# Mutational analysis of a minibinder against a DUF4265 domain-containing protein

The target was a bacterial DUF4265 domain-containing protein, possibly a single domain of it.

Target sequence: MDEETIIDIKMYVPEEASTGTYQVIKVSEHRYKLTNNDPFSEILTYGTTIEVLPEKKDNGALVFKKVYAESDYNLVVINLPISLNETEMRVVGQMIIDEGGYWEVIFGGMGYVNLPKTSTLNVITELNKLTKAKQEN

The site combined strands and loops. It took in the target's Ala17 to Tyr22, a loop from Asp38 to Glu42, a stretch from Val77 to Leu84, and the largely nonpolar segment from Val105 to Tyr112. The binder was a 66-residue protein of helices and strands.

Starting binder sequence: RSKLAKLLARFIIEQPEAAERATPTERKIAEAVFEYLRDPENDRFEVDGQAYRIAVEDGEVYIFRV

The two are predicted to dock like this:
């Protein structure tokens, strides 16, 4: 019932020796749930809940401690053919949404697709059908 | 050693025409990758307040945040 507010946090990840900005919802004192994918991480994905250390870095950044709860979604990263038009992209997006998933496209063609672990949708297979149907027409 | 850092770099290098659909930030990152390919000394850059580095391992290009 609580309204969840999406915020950006600055967070140092010791395993990567890097600091980034992450879009999250705060779920408790030291725990945050990711609301999009980090394109640089196989761990920091849509729906993953993380825990941070109580102490921040000198620059104010939070410090990643561990995954508190794994995501309910699996991430699949796909290359979207440059030939897909806006209508075809909308068809792909609707399939994902109809499965209860989430998706985003970066760099003009990298699809980050999060599907519930219970889903059997194969987005690559469906993309191949769309491009094959286009060629036949 | 993230598979995504390699996949991202590979996409940028192999699909330069996708930049027409990319955001301005993403285009700046892609441009920095091509600058690295022209001059490997340019292996660090900053876009919109985020620092990045480029590395090569086993002949594959990777992009990392710093």
């Amino acid at each position: 019932m609580d309204e969840e507010t999406i915020i950006d946090i600055k967070m140092y990840v010791p395993e990567e020796a890097s600091t980034g900005t992450y879009q999250v919802i705060k779920v408790s004192e030291h725990r945050y749930k990711l609301t999009n994918n980090d394109p640089f991480s196989e761990i920091l994905t849509y729906g993953t809940t993380i825990e941070v250390l109580p102490e921040k870095k000198d620059n104010g950044a939070l410090v990643f401690k561990k995954v508190y709860a794994e995501s309910d979604y699996n991430l699949v990263v796909i290359n979207l053919p440059i030939s897909l038009n806006e209508t075809e992209m909308r068809v792909v997006g609707q399939m994902i949404i109809d499965e209860g998933g989430y998706w985003e496209v970066i760099f003009g063609g990298m699809g980050y697709v999060n599907l519930p672990k219970t889903s059997t949708l194969n987005v690559i297979t469906e993309l191949n059908k769309l491009t094959k149907a286009k060629q036949e027409n | 050693r993230s598979k995504l850092a390699k996949l991202l770099a590979r996409f940028i290098i192999e699909q330069p025409e996708a930049a027409e659909r990319a955001t301005p930030t993403e285009r700046k990152i892609a441009e920095a990758v091509f600058e690295y390919l022209r001059d490997p000394e340019n292996d660090r850059f900053e876009v919109d307040g985020q620092a990045y580095r480029i590395a090569v391992e086993d002949g594959e290009v990777y992009i990392f945040r710093v």

All structures and binding effects described here were computed, not measured. Each trial mutated the running best, initially the starting design, and was compared with it.

## Trial 1. Positions 3, 22 and 65

Binder lysine 3 was mutated to arginine, alanine 22 to valine and arginine 65 to tyrosine. Lys3 had contacted the target's Glu42, and Ala22 its Phe107. Arg65 had formed salt bridges with target Glu16 and Asp38, hydrogen-bonded to Tyr22 and lain against Phe40.

Versus the running best, the variant was predicted to be a far weaker binder. It could not be placed reliably on the target. Lost charge pairing or crowding by valine may have contributed, but the mutations could not be separated.

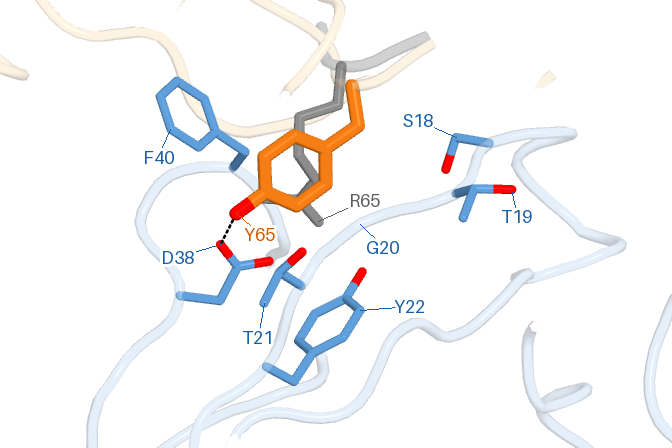
Arginine 65 to tyrosine near target Tyr22, Asp38 and Phe40, with the old side chain gray, the new one orange and target residues blue. These views use one predicted model apiece and draw its polar contacts as dashes; the text follows the consensus of the predictions, so the two can differ.

## Trial 2. Positions 7 and 17

Leucine 7, which rested on the target's Met110, was mutated to phenylalanine, and glutamate 17, which lay against its Ile82, to alanine.

The variant bound worse in the prediction. Phe7 reached target Val77 as well as Met110, while Ala17 made no stable contact. The ring's extra reach may not have offset the loss at Ile82, or may itself have been unfavorable.

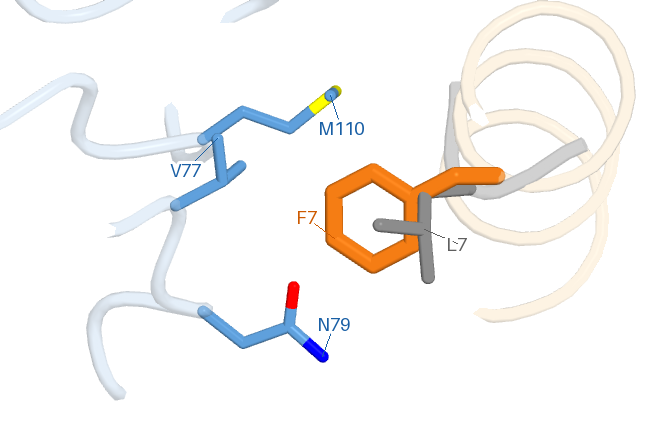
Leucine 7 to phenylalanine, with target Val77, Asn79 and Met110.

## Trial 3. Positions 8 and 65

Leucine 8 was mutated to phenylalanine and arginine 65 to leucine. Leu8 had packed against target Phe40 and Phe107, and Arg65 had paired with Glu16, Asp38 and Tyr22 beside Phe40.

Predicted binding was greatly diminished. Phe8 additionally reached target Pro39, Ile106 and Met110, but binder Phe11 lost target Asn79, and Leu65 kept only Phe40. The larger ring may have displaced the first helix, compounding the loss of polar contacts.

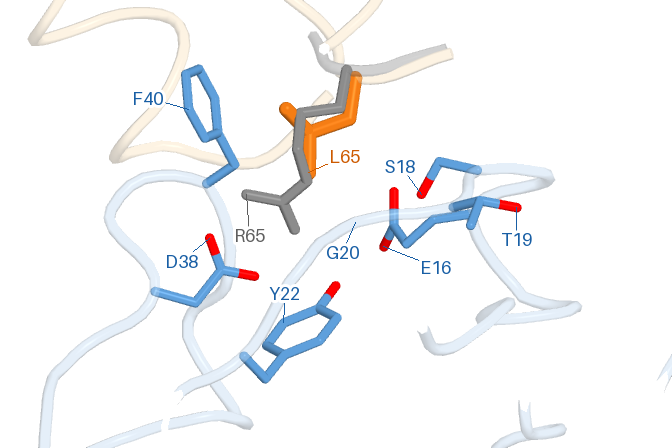
Arginine 65 to leucine, with target Glu16, Tyr22, Asp38 and Phe40.

## Trial 4. Positions 18, 63 and 65

Alanine 18 was mutated to histidine, isoleucine 63 to leucine and arginine 65 to methionine. Ala18 had touched target Gly108, Ile63 had touched Phe40, and Arg65 had made the polar contacts described above.

With these installed, the design was expected to be a superior binder, and it became the running best. His18 hydrogen-bonded to the backbone of target Leu80 and packed against Ile82, Gly108 and Gly109. Leu63 retained Phe40, and Met65 lay on Gly20 and Phe40. The histidine plausibly filled unused space, although no mutation was isolated. Salt bridges at position 65 were evidently dispensable in this combination.

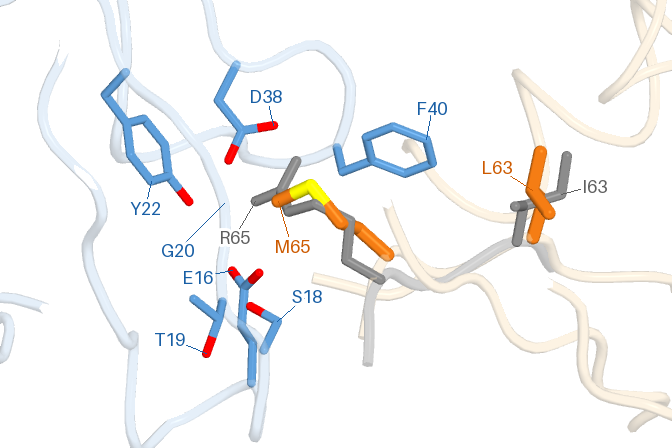
Arginine 65 to methionine and isoleucine 63 to leucine, with target Gly20, Asp38 and Phe40.

## Trial 5. Position 15

Glutamine 15, a loop residue hydrogen-bonded to the target's Asn79, was mutated to asparagine.

The mutation was computed to enhance affinity and was carried forward. The shorter amide only grazed Asn79, but binder His18 gained a hydrogen bond to the backbone of target Ile82. The benefit may therefore have been indirect, with the adjoining helix settling more favorably.

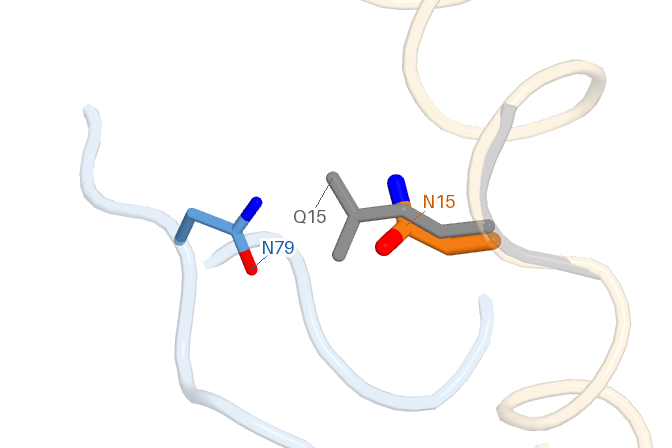
Glutamine 15 to asparagine, with target Asn79.

## Trial 6. Positions 21 and 30

Arginine 21 was mutated to glutamate and alanine 30 to glycine. Arg21 had hydrogen-bonded to the backbone of target Ile82 and Leu84 and packed against Ile82 and Gly108; Ala30 had brushed Phe107.

What the pair produced was much weaker predicted binding. Glu21 kept only Gly108, and Gly30 had no stable contact. Binder His18 exchanged its bond to target Ile82 for one to Gly108, while binder Leu7 settled against target Val77 and Met110. Glutamate cannot donate hydrogen bonds to backbone carbonyls as arginine does, and glycine may also have loosened the third helix.

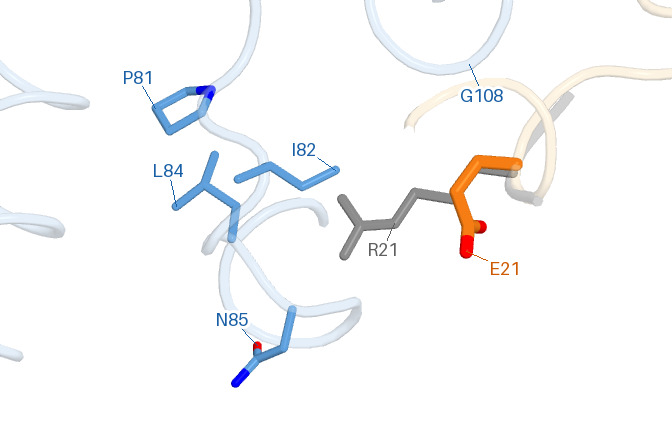
Arginine 21 to glutamate, with target Ile82, Leu84 and Gly108.

## Trial 7. Positions 12 and 64

Isoleucine 12, packed against target Phe107, was mutated to leucine, and phenylalanine 64, at the fringe of target Phe40, to tyrosine.

Against the running best, this was predicted to be much the weaker binder. Both new residues kept their predecessors' contacts, although binder His18 lost its bond to target Ile82. The contacts did not readily explain so large an effect.

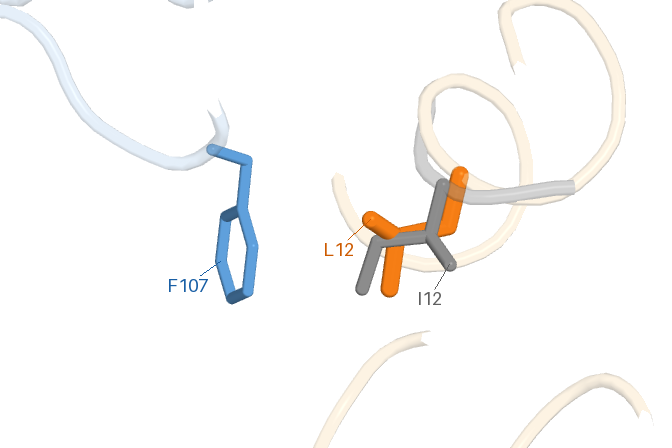
Isoleucine 12 to leucine, with target Phe107.

## Trial 8. Positions 7, 26 and 29

Leucine 7 was mutated to methionine, glutamate 26 to asparagine and isoleucine 29 to aspartate. Leu7 had lightly touched target Met110. Glu26 had packed against target Ile106 and Phe107 and hydrogen-bonded to the latter's backbone, and Ile29 had also rested on Phe107.

The variant was modelled to bind far worse, and no dependable arrangement of the complex emerged. Aspartate probably put a charge against an aromatic surface, while asparagine may have been too short to replace Glu26.

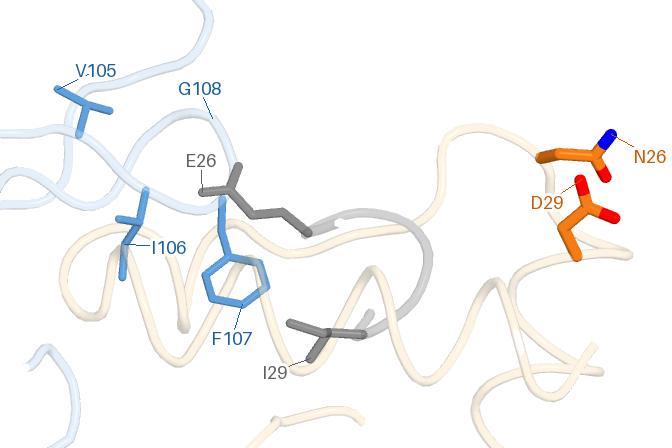
Glutamate 26 to asparagine and isoleucine 29 to aspartate, laid onto the earlier design's pose beside target Ile106 and Phe107.

## Trial 9. Positions 8 and 65

Leucine 8, then touching target Phe40, Phe107 and Met110, was mutated to isoleucine. Methionine 65, on target Gly20 and Phe40, was mutated to lysine.

Predicted binding was enhanced, and this variant became the running best. Ile8 added target Pro39 to the leucine's contacts. Lys65 kept Phe40 while forming a salt bridge with Asp38 and a hydrogen bond to Tyr22. Lysine seemed to combine methionine's flexible chain with a charge suited to this acidic patch, though either mutation could have supplied the gain.

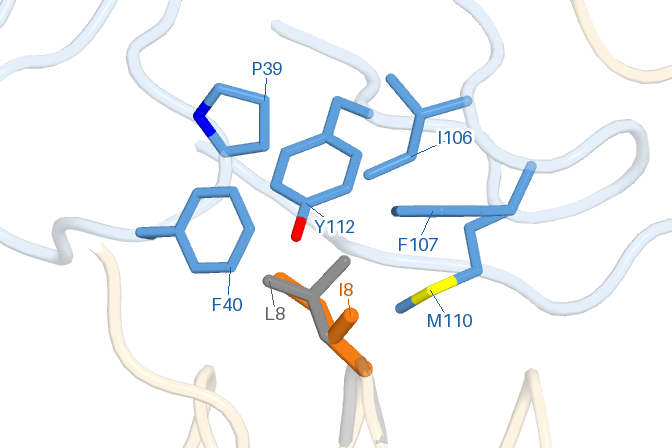
Leucine 8 to isoleucine, with target Pro39, Phe40, Phe107 and Met110.

## Trial 10. Position 52

Tyrosine 52, which packed against target Phe40, was mutated to phenylalanine.

With Phe52 installed, the design was expected to be a roughly equivalent binder, and the mutation was not retained. The ring still met Phe40, suggesting that the hydroxyl contributed little.

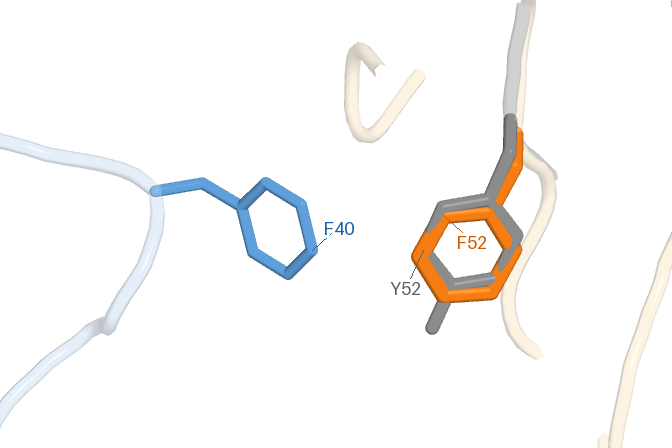
Tyrosine 52 to phenylalanine, with target Phe40.

## Trial 11. Positions 2, 8 and 64

Serine 2 was mutated to alanine, isoleucine 8 to proline and phenylalanine 64 to leucine. Ser2 had made no stable contact, Ile8 had sat among target Pro39, Phe40, Phe107 and Met110, and Phe64 had grazed Phe40.

The combination was computed to lower affinity. Pro8 kept the same partners, Ala2 brushed target Glu42, and Leu64 drew away from the target. Binder Leu4 lost target Phe40 and Ser41 but gained a backbone hydrogen bond to Glu42. Proline, which lacks an amide hydrogen, may have distorted the first helix.

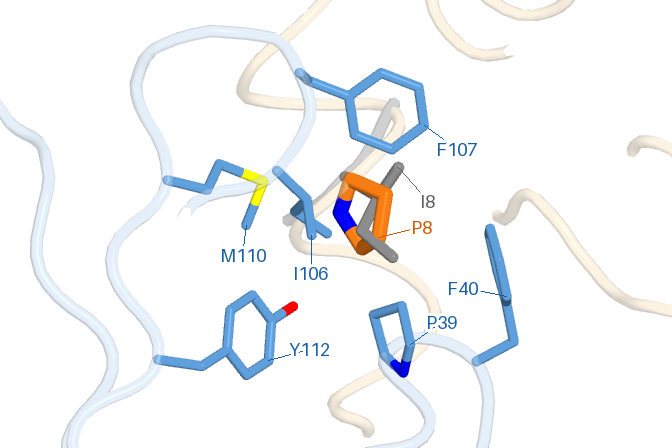
Isoleucine 8 to proline, with target Pro39, Phe40, Phe107 and Met110.

## Trial 12. Position 26

Glutamate 26 was mutated to arginine. It had packed against target Ile106 and Phe107 and hydrogen-bonded to the Phe107 backbone.

The result was weaker predicted binding. Arg26 still touched Phe107 but lost both Ile106 and the hydrogen bond. The position probably needs an acceptor long enough to reach the backbone amide, consistent with the asparagine variant of trial 8.

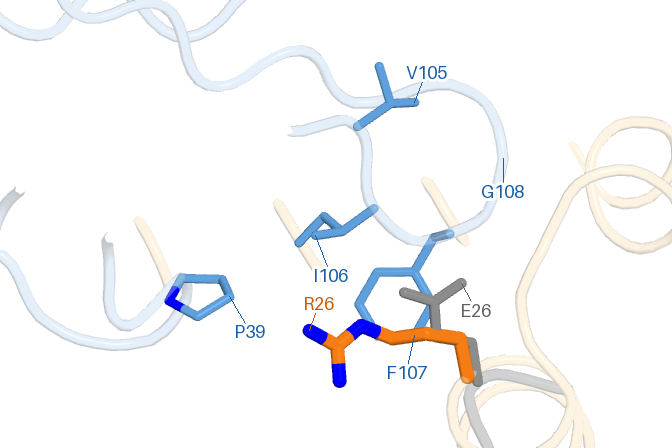
Glutamate 26 to arginine, with target Ile106 and Phe107.

## Trial 13. Positions 29 and 65

Isoleucine 29, on target Phe107, was mutated to leucine. Lysine 65, which engaged target Tyr22, Asp38 and Phe40, was mutated to histidine.

Versus the running best, the variant was predicted to be the weaker binder. Leu29 kept Phe107 and binder Lys3 gained a backbone hydrogen bond to target Glu42, but His65 retained only Phe40. Since methionine had been accommodated without polar bonds, histidine's shorter, stiffer shape may have mattered alongside the lost charge, and Leu29 could also have contributed.

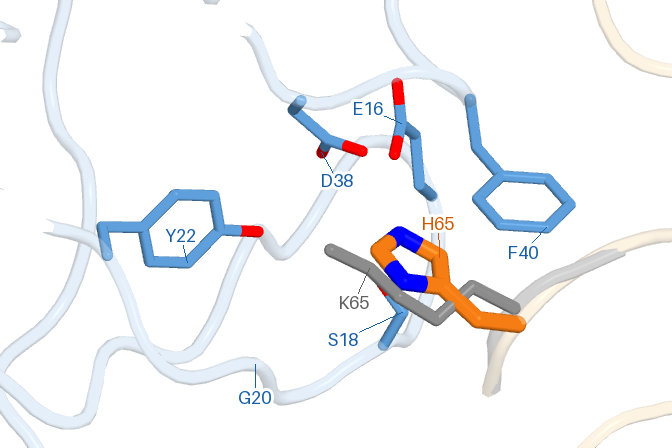
Lysine 65 to histidine, with target Tyr22, Asp38 and Phe40.

## Trial 14. Position 66

Valine 66, whose backbone hydrogen-bonded to that of target Thr19, was mutated to isoleucine.

The variant bound about equally in the prediction and was not adopted. The bond persisted, as might be expected of a main-chain contact after so conservative a change.

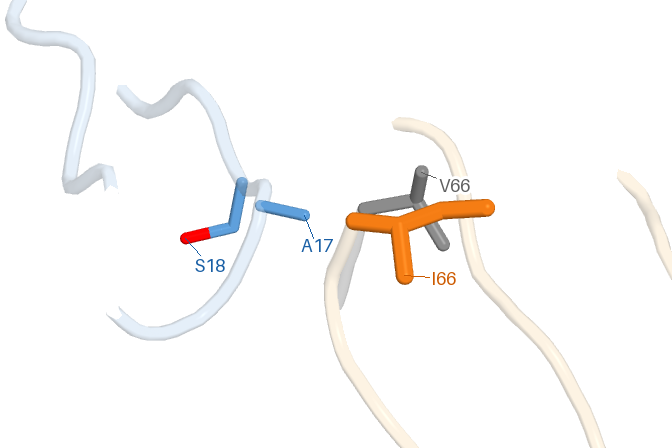
Valine 66 to isoleucine, with target Ala17 and Ser18.

## Trial 15. Position 50

Glutamine 50, hydrogen-bonded to the backbone of target Thr19, was mutated to glutamate.

Predicted binding was diminished. Glu50 made no stable contact, binder Lys65 lost target Tyr22 and Asp38, and binder Val66 lost Thr19. Replacing a hydrogen-bond donor with a negative charge apparently loosened this whole edge of the interface.

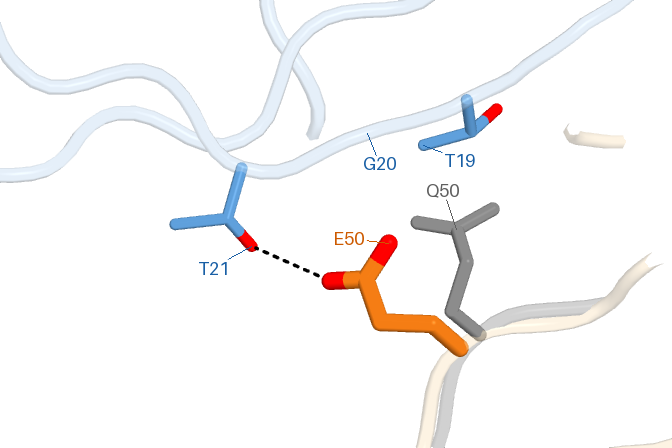
Glutamine 50 to glutamate, with target Thr19, Gly20 and Thr21.

## Trial 16. Position 30

Alanine 30, in marginal contact with target Phe107, was mutated to proline.

With Pro30 installed, the design was expected to be a greatly inferior binder, and its position on the target was uncertain. Proline probably disrupted the helix carrying Glu26 and Ile29. Glycine, another poor helix former, had likewise accompanied a large predicted loss.

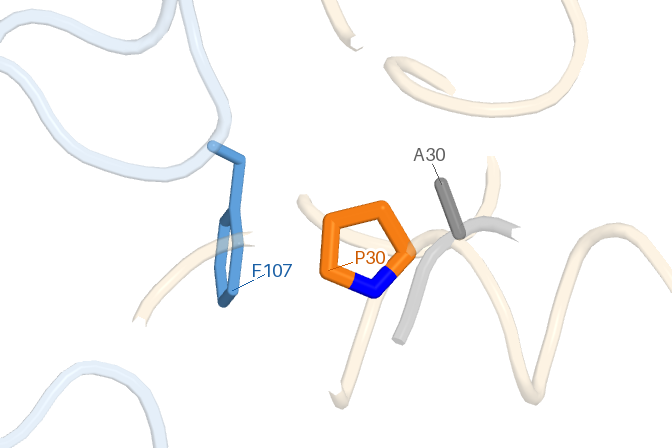
Alanine 30 to proline, with target Phe107.

## Trial 17. Position 7

Leucine 7, which only just reached target Met110, was mutated to methionine, this time alone.

The mutation was computed to roughly preserve affinity and was not kept. Met7 packed against target Val77, apparently trading one peripheral contact for another. This suggested that the loss in trial 8 arose mainly at position 26, position 29 or both.

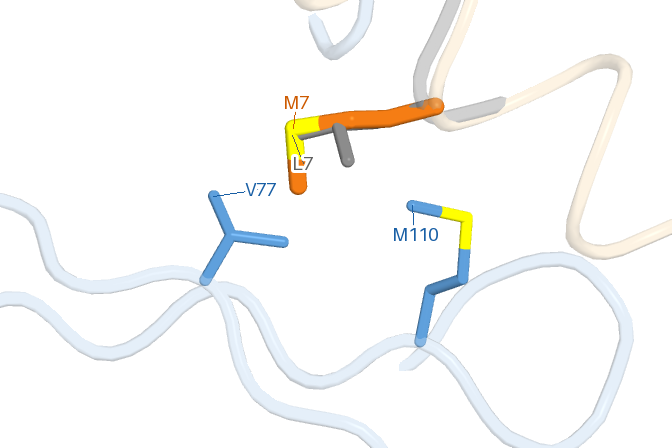
Leucine 7 to methionine, with target Val77 and Met110.

## Trial 18. Position 20

Glutamate 20, which skimmed target Ile82, was mutated to aspartate.

Predicted binding was essentially unaltered, and the running best stood. Asp20 made no stable contact, implying that the original one had been worth little.

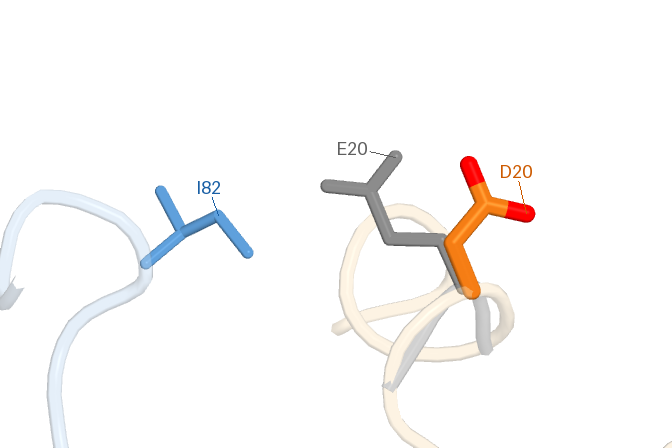
Glutamate 20 to aspartate, with target Ile82.

## Trial 19. Positions 4, 17 and 21

Leucine 4 was mutated to alanine, glutamate 17 to phenylalanine and arginine 21 to leucine. Leu4 had covered target Phe40, Ser41 and Glu42. Glu17 and Arg21 had both packed against target Ile82, with Arg21 also touching Gly108 and bonding to the Ile82 and Leu84 backbone.

Relative to the running best, the variant was predicted to be a far weaker binder. Ala4 kept Phe40 and made a backbone hydrogen bond to Glu42, Phe17 scarcely reached Ile82, and Leu21 retained only Gly108. As in trial 6, losing the arginine's hydrogen bonds was a plausible cause, though reduced packing may have added to it.

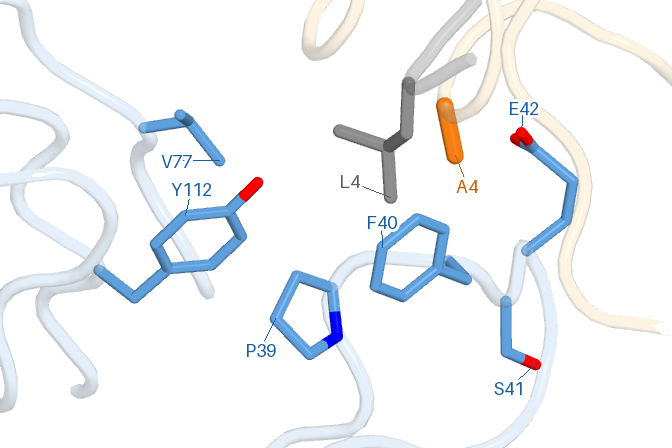
Leucine 4 to alanine, with target Phe40, Ser41 and Glu42.

## The final design

The best design overall came from trial 9 and was predicted to bind far better than the start, with a confidently modelled interface. It carried leucine 8 to isoleucine, glutamine 15 to asparagine, alanine 18 to histidine, isoleucine 63 to leucine and arginine 65 to lysine.

Final binder sequence: RSKLAKLIARFIIENPEHAERATPTERKIAEAVFEYLRDPENDRFEVDGQAYRIAVEDGEVYLFKV

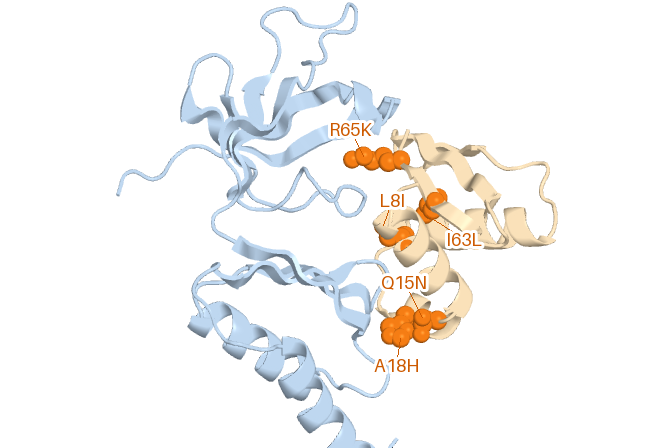
The final complex, with the target pale blue, the binder pale orange and side chains that differ from the start as orange spheres.

## What the target wants from a binder

The predictions favored nonpolar cover for the target's Phe40 and Phe107. Binder Ile8 touched both, with Phe11, Ile12, Ala22 and Ile29 around Phe107, and Leu4, Leu63 and an aromatic residue at 52 against Phe40.

They also favored hydrogen bonds to the target's backbone: binder His18 and Arg21 toward the Leu80 to Leu84 stretch, Glu26 toward Phe107, and Gln50 and the main chain of residue 66 toward Thr19. Asparagine was preferred to glutamine at binder position 15. Position 65 appeared to suit a long, flexible side chain, with lysine also able to engage target Asp38 and Tyr22.

The predictions argued against proline at binder position 30, arginine at 26 and glutamate at 50. On less certain evidence from combined mutations, they disfavored replacing Arg21, phenylalanine or proline at 8, a charge at 29, rings or leucine at 65, and Leu12 paired with Tyr64. Conservative changes at 7, 20, 52 and 66 were tolerated but brought no predicted gain.